The target was an acyltransferase from Parahaliea maris.

Target sequence: MYGMNTAKILIWSLARVLPGHPIKTFTGRVRCRIGQKLVKEASPESIFAERLDLRGFDVKLGKLSGLGYDCLVITAGSHIHIGDRVTMGPRCTLVCNTHHFSVQGSEWVDSPSSKPIVIGDECFIATGATILGGVSIGSRSIVAAGAVVTEDVPPNSFVAGVPATVKRTTTPDRHHSNYKNCEENASSG

Starting minibinder sequence: MSDKEREILNSIYNLFKDFIEEADSDEEREQILAAFAEHAKTDPDLARVYEKLKRIVEELKKQ

Here is the predicted structure of the unmutated complex.
């Protein structure tokens, strides 16, 4: 593992501002093609929305999944695995690193750690949600808008709040097999 | 400039040049160029890449 990649950081800083719908416009498709090449693994149908901020590239992104507009992704030496057909709204934050601060004498002691994030298939991550390092979100789960997920989420769960807690199960329903409408995740402009 | 830095800048140039040449319209090409505009104000190396890409776009307008 080579850690930070200066070329990837520079390339993404340029690509993330390419405008347009990720499927319907040429520059949107170019942005997605660049994102797909930069991350560790991505389906050719995966979506990298405008202004997505990738601060690490150890990301696996499955088929028909997307990282939404203005999202922030920080791997910090860990990794993020996102399954198939995951819809992600705008301004979500996936952050693997945590600083555990304590006081020794008159000074802060910073104890950083970084743990992976896993999001199962067919999850919906709503606008402004935050997912912390070490969290696994089970398949077919819904993370409510603005929620902060600090602990594992079982499959088929609706979670909400800060910190997020399970509010109910998602009734297994026949999902349409096609979530290609991930393009509707964020409209910012 | 180190050999590593030169190689990185060359890869950026070639990547975006290929997309500029793949584009079907001058508007799309200008959108690609615009991605460099803010960086070119503060990074002289990216400013030089921008100017090279700008020349490619201008040459394609003559076609």
């Amino acid at each position: 593992m080579y850690g930070m990649n200066t070329a990837k950081i520079l390339i993404w800083s340029l690509a993330r501002v390419l405008p347009g719908h990720p499927i319907k416009t040429f520059t949107g498709r170019v942005r997605c093609r660049i994102g797909q090449k930069l991350v560790k693994e991505a389906s050719p149908e995966s979506i990298f929305a405008e202004r997505l901020d990738l601060r690490g590239f150890d990301v696996k992104l499955g088929k028909l999944s997307g990282l939404g507009y203005d999202c922030l992704v920080i791997t910090a030496g860990s990794h993020i695995h996102i399954g198939d057909r995951v819809t992600m709204g705008p301004r979500c934050t996936l952050v693997c690193n945590t600083h555990h601060f304590s006081v020794q004498g008159s000074e802060w002691v910073d104890s950083p750690s970084s743990k992976p994030i896993v999001i199962g298939d067919e999850c919906f991550i709503a606008t402004g949600a935050t997912i912390l390092g070490g969290v696994s979100i089970g398949s077919r789960s819904i993370v409510a808008a603005g929620a902060v997920v600090t602990e594992d989420v079982p499959p088929n769960s609706f979670v909400a709040g800060v910190p997020a807690t399970v509010k109910r199960t998602t009734t297994p329903d026949r999902h349409h097999s096609n979530y290609k409408n991930c393009e509707e995740n964020a409209s910012s402009g | 400039m180190s050999d590593k830095e030169r190689e990185i800048l060359n890869s950026i140039y070639n990547l975006f040049k290929d997309f500029i040449e793949e584009a079907d319209s001058d508007e799309e090409r200008e959108q690609i160029l615009a991605a460099f505009a803010e960086h070119a104000k503060t990074d002289p190396d990216l400013a030089r890449v921008y100017e090279k890409l700008k020349r490619i776009v201008e040459e394609l307008k003559k076609q």

All structures and effects on binding described here came from computational prediction, not from measurements at the bench.

The first variant carried A47G and was predicted to bind more tightly than the starting design. Position 47, in the binder's third helix, made no lasting contact with the target as either alanine or glycine, so the contacts did not explain the gain. A47G was kept, and this variant became the current lead.

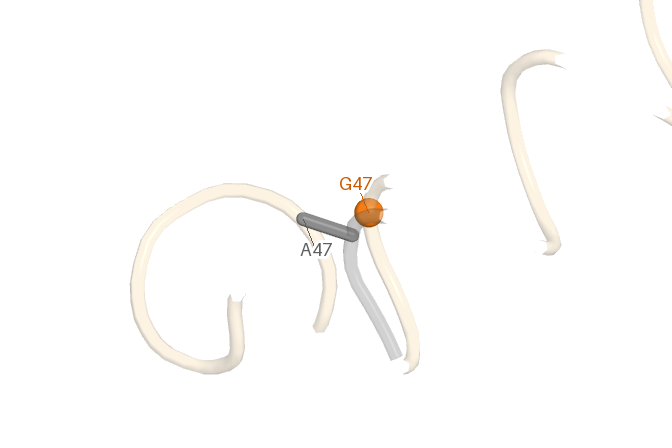
The A47G site, with no target residue near enough to draw; close-ups show old side chains in gray, new ones in orange and target residues in blue. These views use one predicted model apiece and draw its polar contacts as dashes; some don't hold up in repeat predictions, and the text doesn't count them.

With A35I, the modelled interaction was weakened. In the binder's second helix, A35 had only grazed the target's L14, V17 and L18, whereas isoleucine packed against all three. However, binder Q31 lost its contact with target P19, and binder H39 lost its hydrogen bond to target S13. The branched side chain may have gained its own contacts by nudging its neighbours out of place. The edit was dropped.

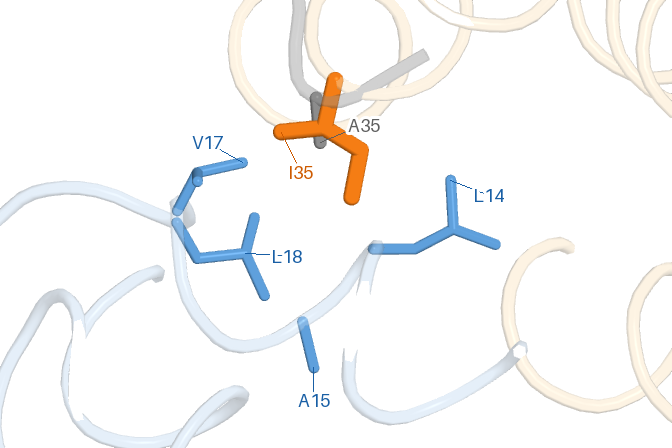
A35I beside target residues L14, A15, V17 and L18.

Compared with the current lead, the variant with F19W and E28S had a far looser predicted hold on the target. F19, in the binder's first helix, had rested against target V30, R33 and I34; tryptophan traded I34 for F26. Nearby, binder E22 lost both its packing on target F26 and its salt bridge to R33. In the second helix, S28 still reached target F26, and I32 picked up target L18. Crowding by the larger ring was a plausible cause, though the two edits were not separated.

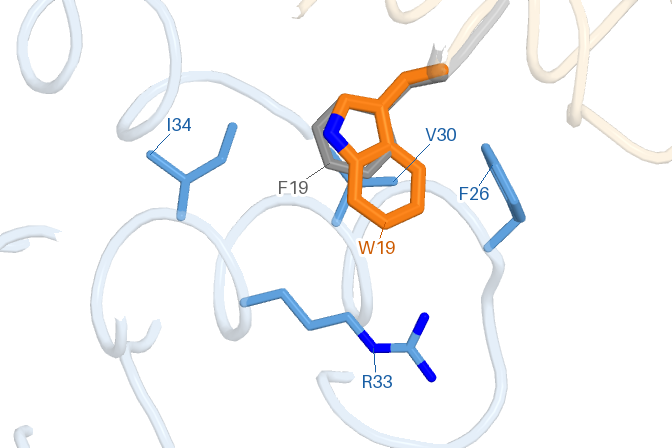
F19W with target residues F26, V30, R33 and I34.

Given I32F, the next variant was expected to fall far short of the current lead in binding. The second-helix isoleucine had lightly brushed target L18, F26 and T27. With phenylalanine there, the binder could not be placed reliably on the target, so the new contacts were unknown. Perhaps the space was too tight for a rigid ring.

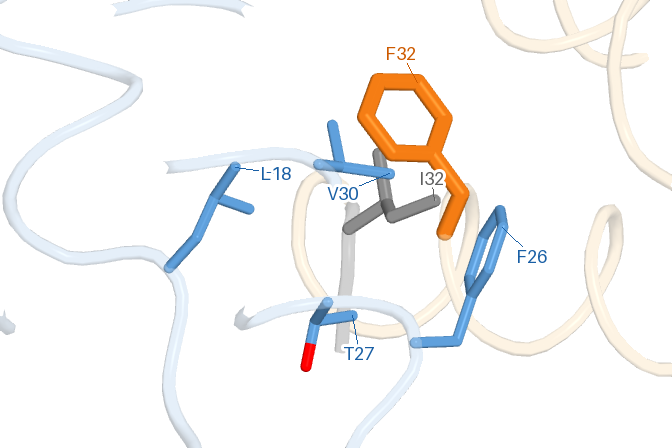
I32F among target residues L18, F26, T27 and V30.

The effect of E22H and A23E on predicted binding was a large reduction. Binder E22, late in the first helix, and A23, in the following loop, had both lain against target F26, with E22 also pairing with target R33. No trustworthy bound structure emerged. Removing the charge that complemented the arginine could have hurt, as could adding one beside a nonpolar ring.

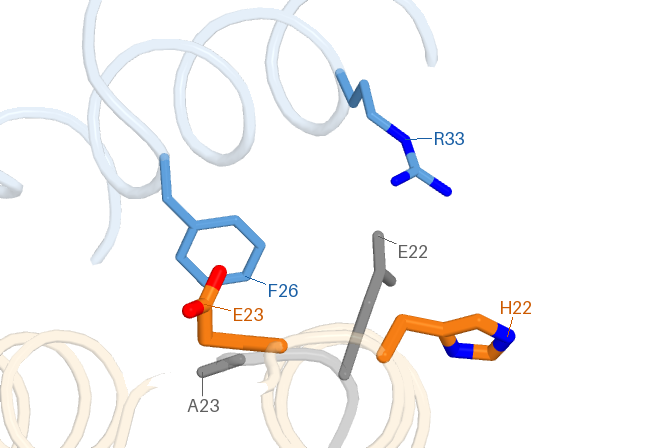
E22H and A23E near target residues F26 and R33.

Next, E22Y and E28L together lowered computed binding sharply. Both binder glutamates had touched target F26, and more hydrophobic replacements might seem a natural match for it, but the resulting complex was too uncertain to interpret. Tyrosine could not have preserved the salt bridge to target R33, which offered one possible explanation.

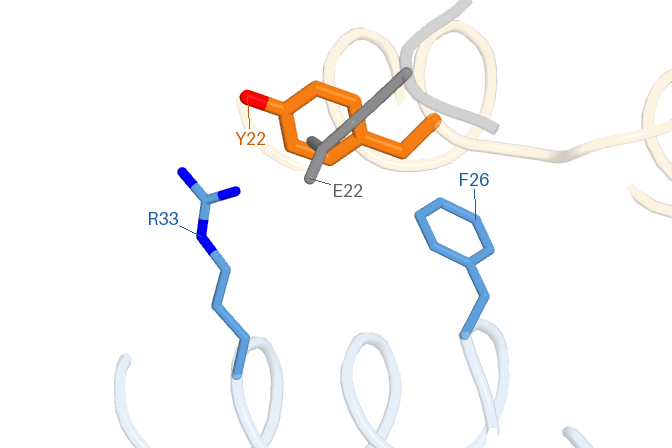
E22Y alongside target residues F26 and R33.

The pair E28A and F36Y was evaluated next, and the result was a far looser predicted binder than the current lead. In the binder's second helix, E28 had leaned on target F26 and F36 on target L14. The variant had no dependable docked arrangement. Alanine may have been too short to keep its contact, or tyrosine's hydroxyl may have been unwelcome against leucine.

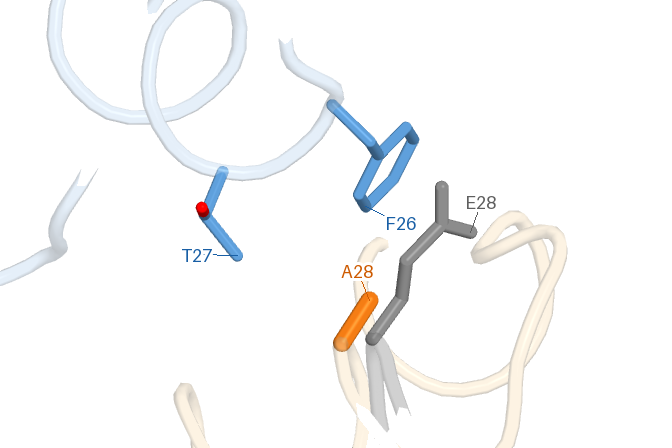
E28A with target residues F26 and T27.

With I8T and H39Q, the modelled interaction was greatly reinforced. In the first helix, I8 had contacted target Y2 and A7, while the smaller threonine touched only A7. In the second, glutamine preserved the histidine's hydrogen bond to target S13 but gave up its packing on L14. A flexible amide may have suited the serine's hydroxyl better, but the contacts did not account for so large a gain, and neither edit could be credited alone. Both joined A47G in the current lead.

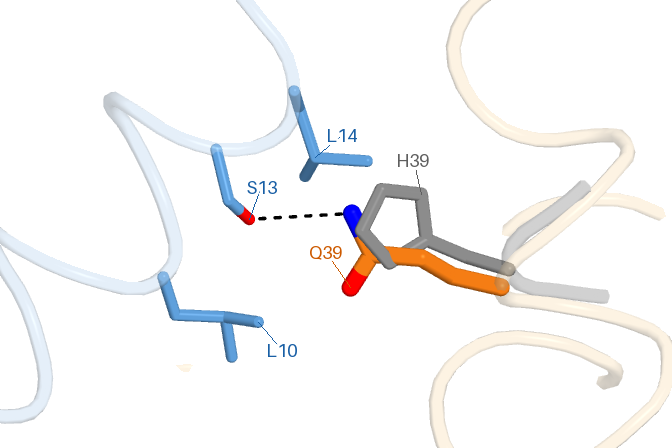
H39Q beside target residues L10, S13 and L14.

Judged against that new lead, the variant with E22Q and D43G had a much weaker predicted grip. Binder Q22 still lay against target F26 but, being uncharged, made no salt bridge to R33. Binder Q39 also exchanged its hydrogen bond to target S13 for packing on L14. Loop position 43 had no stable target contact before or after. The lost polar interactions were the obvious suspects, although glycine might also have loosened the binder's loop.

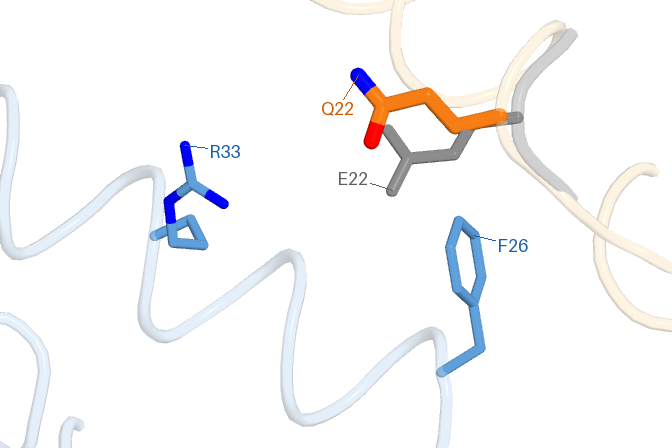
E22Q with target residues F26 and R33.

Carrying F19W and E28R, the next variant was expected to bind far less well than the current lead. Binder F19 had covered target V30, R33 and I34, and binder E28 had met target F26; their replacements could not be located with confidence. This second setback with tryptophan suggested a size limit at position 19, but the charge reversal at 28 could also have been responsible.

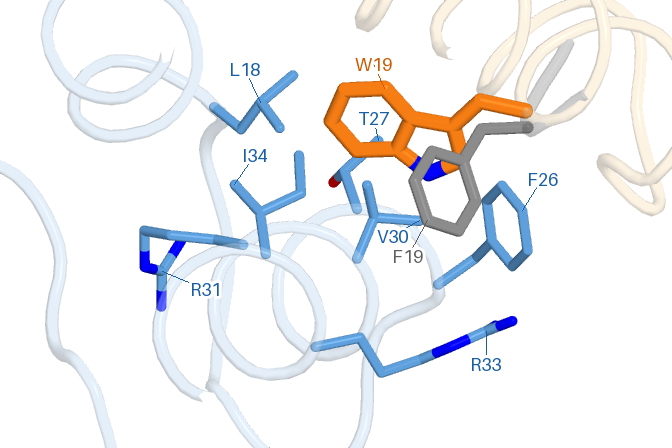
F19W, with the variant overlaid on the earlier design's pose, among target residues L18, F26, T27, V30, R31, R33 and I34.

The effect of D45Y on computed binding was roughly neutral. Neither aspartate nor tyrosine at this third-helix position engaged the target consistently, so the added ring apparently had nothing to grip. The current lead kept D45.

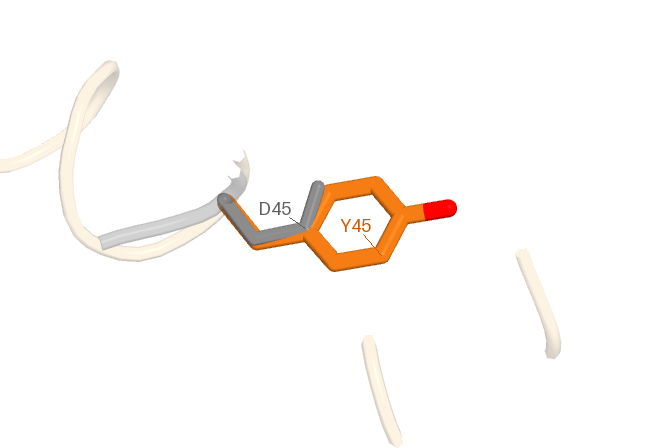
The D45Y site, with no target residue close enough to show.

Together, E5D and F16M lowered predicted binding steeply and left the binder's placement unresolved. Both edits were in the first helix, where E5 had made no persistent target contact and F16 had packed against target L14 and I34. Replacing a flat ring with flexible methionine seemed the likelier cost, though aspartate also tends to support a helix less well than glutamate.

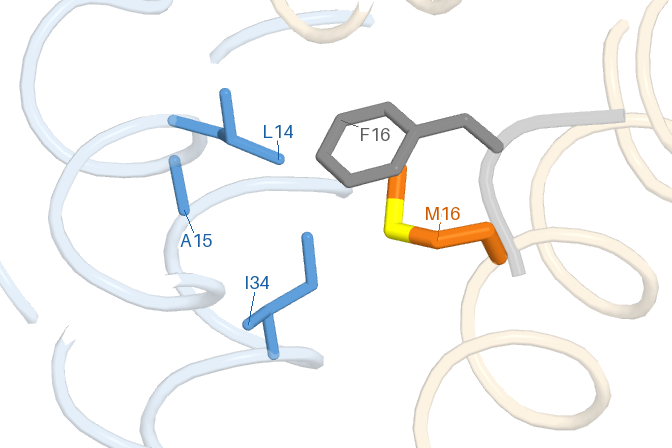
F16M near target residues L14, A15 and I34.

Then came S11T with A34G, giving a tighter predicted binder than the current lead. In the first helix, threonine's extra methyl group came with a light touch on target I11, where serine had had no regular contact. Second-helix position 34 stayed off the interface. Elsewhere, binder I32 settled against target F26, while binder F16 lost target I34 and binder L46 lost target L10. A subtle repacking may have helped, but these mixed changes gave no clear explanation. Both edits were carried forward.

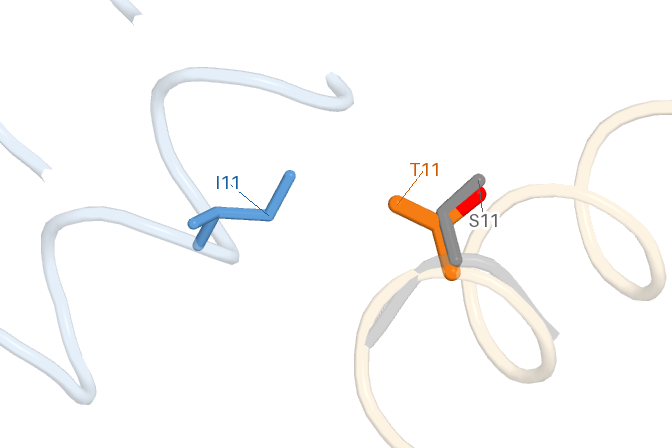
S11T beside target residue I11.

With K4E and F19A, the modelled interaction was essentially undisturbed. First-helix position 4 had no lasting target contact with either charge. Alanine at 19 kept target V30 but let go of R33 and I34, and target I34 lost binder L15 while regaining binder F16. The ring at 19 thus looked dispensable here, perhaps because F16 or the K4E edit compensated. Neither edit was adopted.

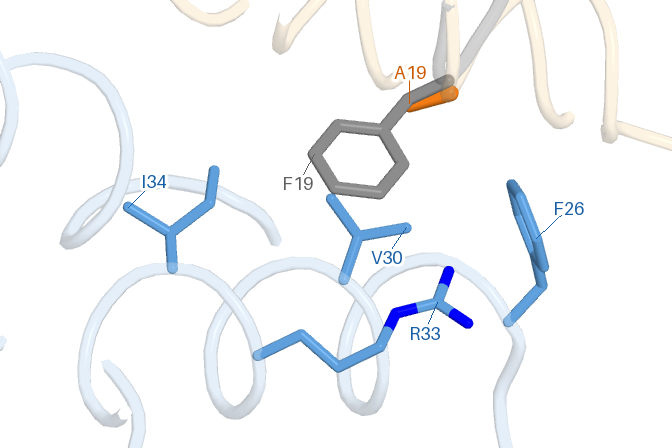
F19A with target residues F26, V30, R33 and I34.

Against the same lead, the variant pairing F19A with A35G had a far looser predicted hold. Again, A19 reached only target V30. Binder A35 had been packed on target L18, whereas glycine merely skimmed L14 and V17. Binder L15, Q31 and I32 lost their packing on target I34, T27 and F26, respectively. New contacts from binder F16 to target L18, and from binder Q39 to target L14 and the S13 backbone, evidently did not compensate. The contrast with the previous variant pointed toward A35G, alone or combined with F19A, although K4E was also absent.

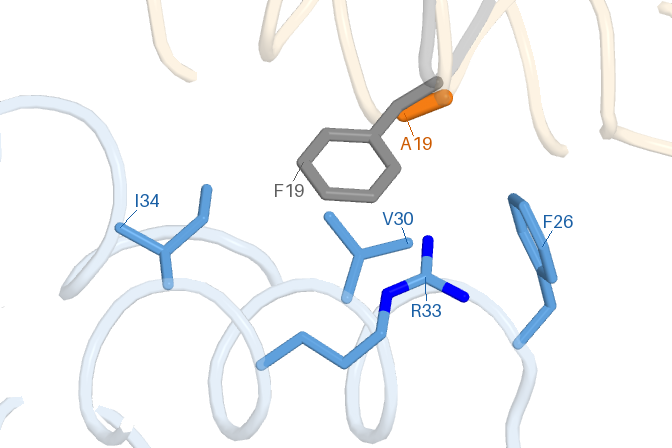
F19A in this variant, shown with target residues F26, V30, R33 and I34.

Given A35G and F36L, the variant was expected to fall short of the current lead in binding. Glycine made only glancing contact with target L14, V17 and L18. Leucine at 36 retained the phenylalanine's contact with target L14, which binder Q39 and L46 now also reached. Losing alanine's methyl group may again have cost packing or helix stability, though F36L could have contributed. Neither edit was kept.

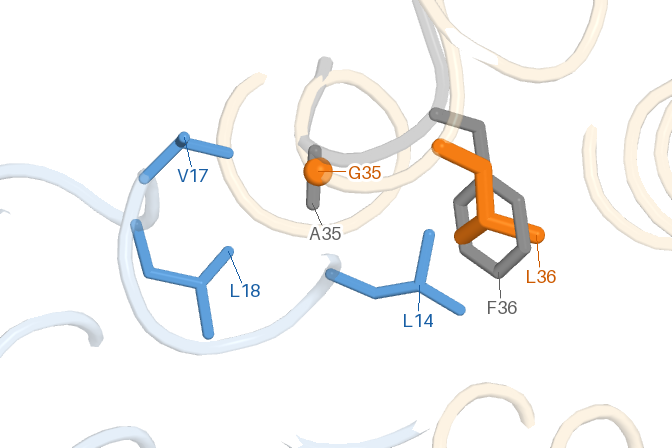
A35G and F36L beside target residues L14, V17 and L18.

The best design overall therefore combined I8T, S11T, A34G, H39Q and A47G. It had a confidently modelled interface and was predicted to bind far better than the starting design.

Final minibinder sequence: MSDKERETLNTIYNLFKDFIEEADSDEEREQILGAFAEQAKTDPDLGRVYEKLKRIVEELKKQ

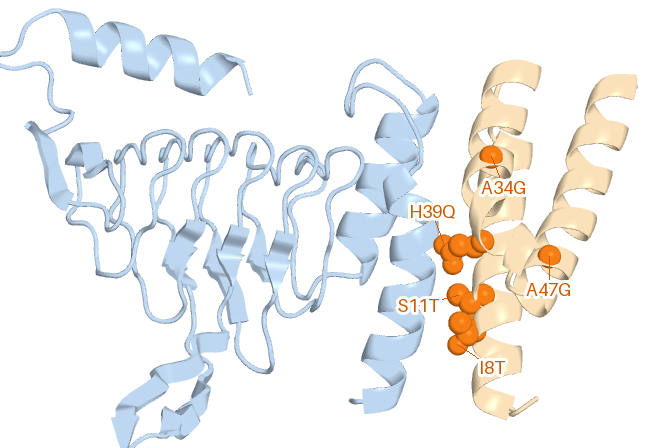
The whole final complex, with the target in pale blue, the binder in pale orange and side chains that differ from the start as orange spheres.

For this target, the predictions favor two helices presenting a largely hydrophobic face. On the first, binder I12 covers target L10, I11 and L14, binder L15 meets target I34, and binder F19 spans target V30, R33 and I34. Binder F16 and F36, one from each helix, share target L14, and every variant replacing either fared worse, always alongside another edit. Binder E22, A23, E28 and I32 gather around target F26, while binder Q31 rests on target P19 and T27.

Around that face, the predictions favor a negative charge at binder position 22 to pair with target R33, and a hydrogen-bonding side chain at 39 for target S13. Glutamine at 39 did well together with threonine at 8, next to target A7.

They also favor modest size over extra bulk. Alanine at binder position 35, against target L18, did better than isoleucine or either glycine-bearing variant, and isoleucine at 32 did far better than phenylalanine. Position 19 tolerated alanine in one pairing but tryptophan in neither. The changes to avoid, by these predictions, are enlarging those three positions, stripping 35 to glycine and giving up the charge at 22.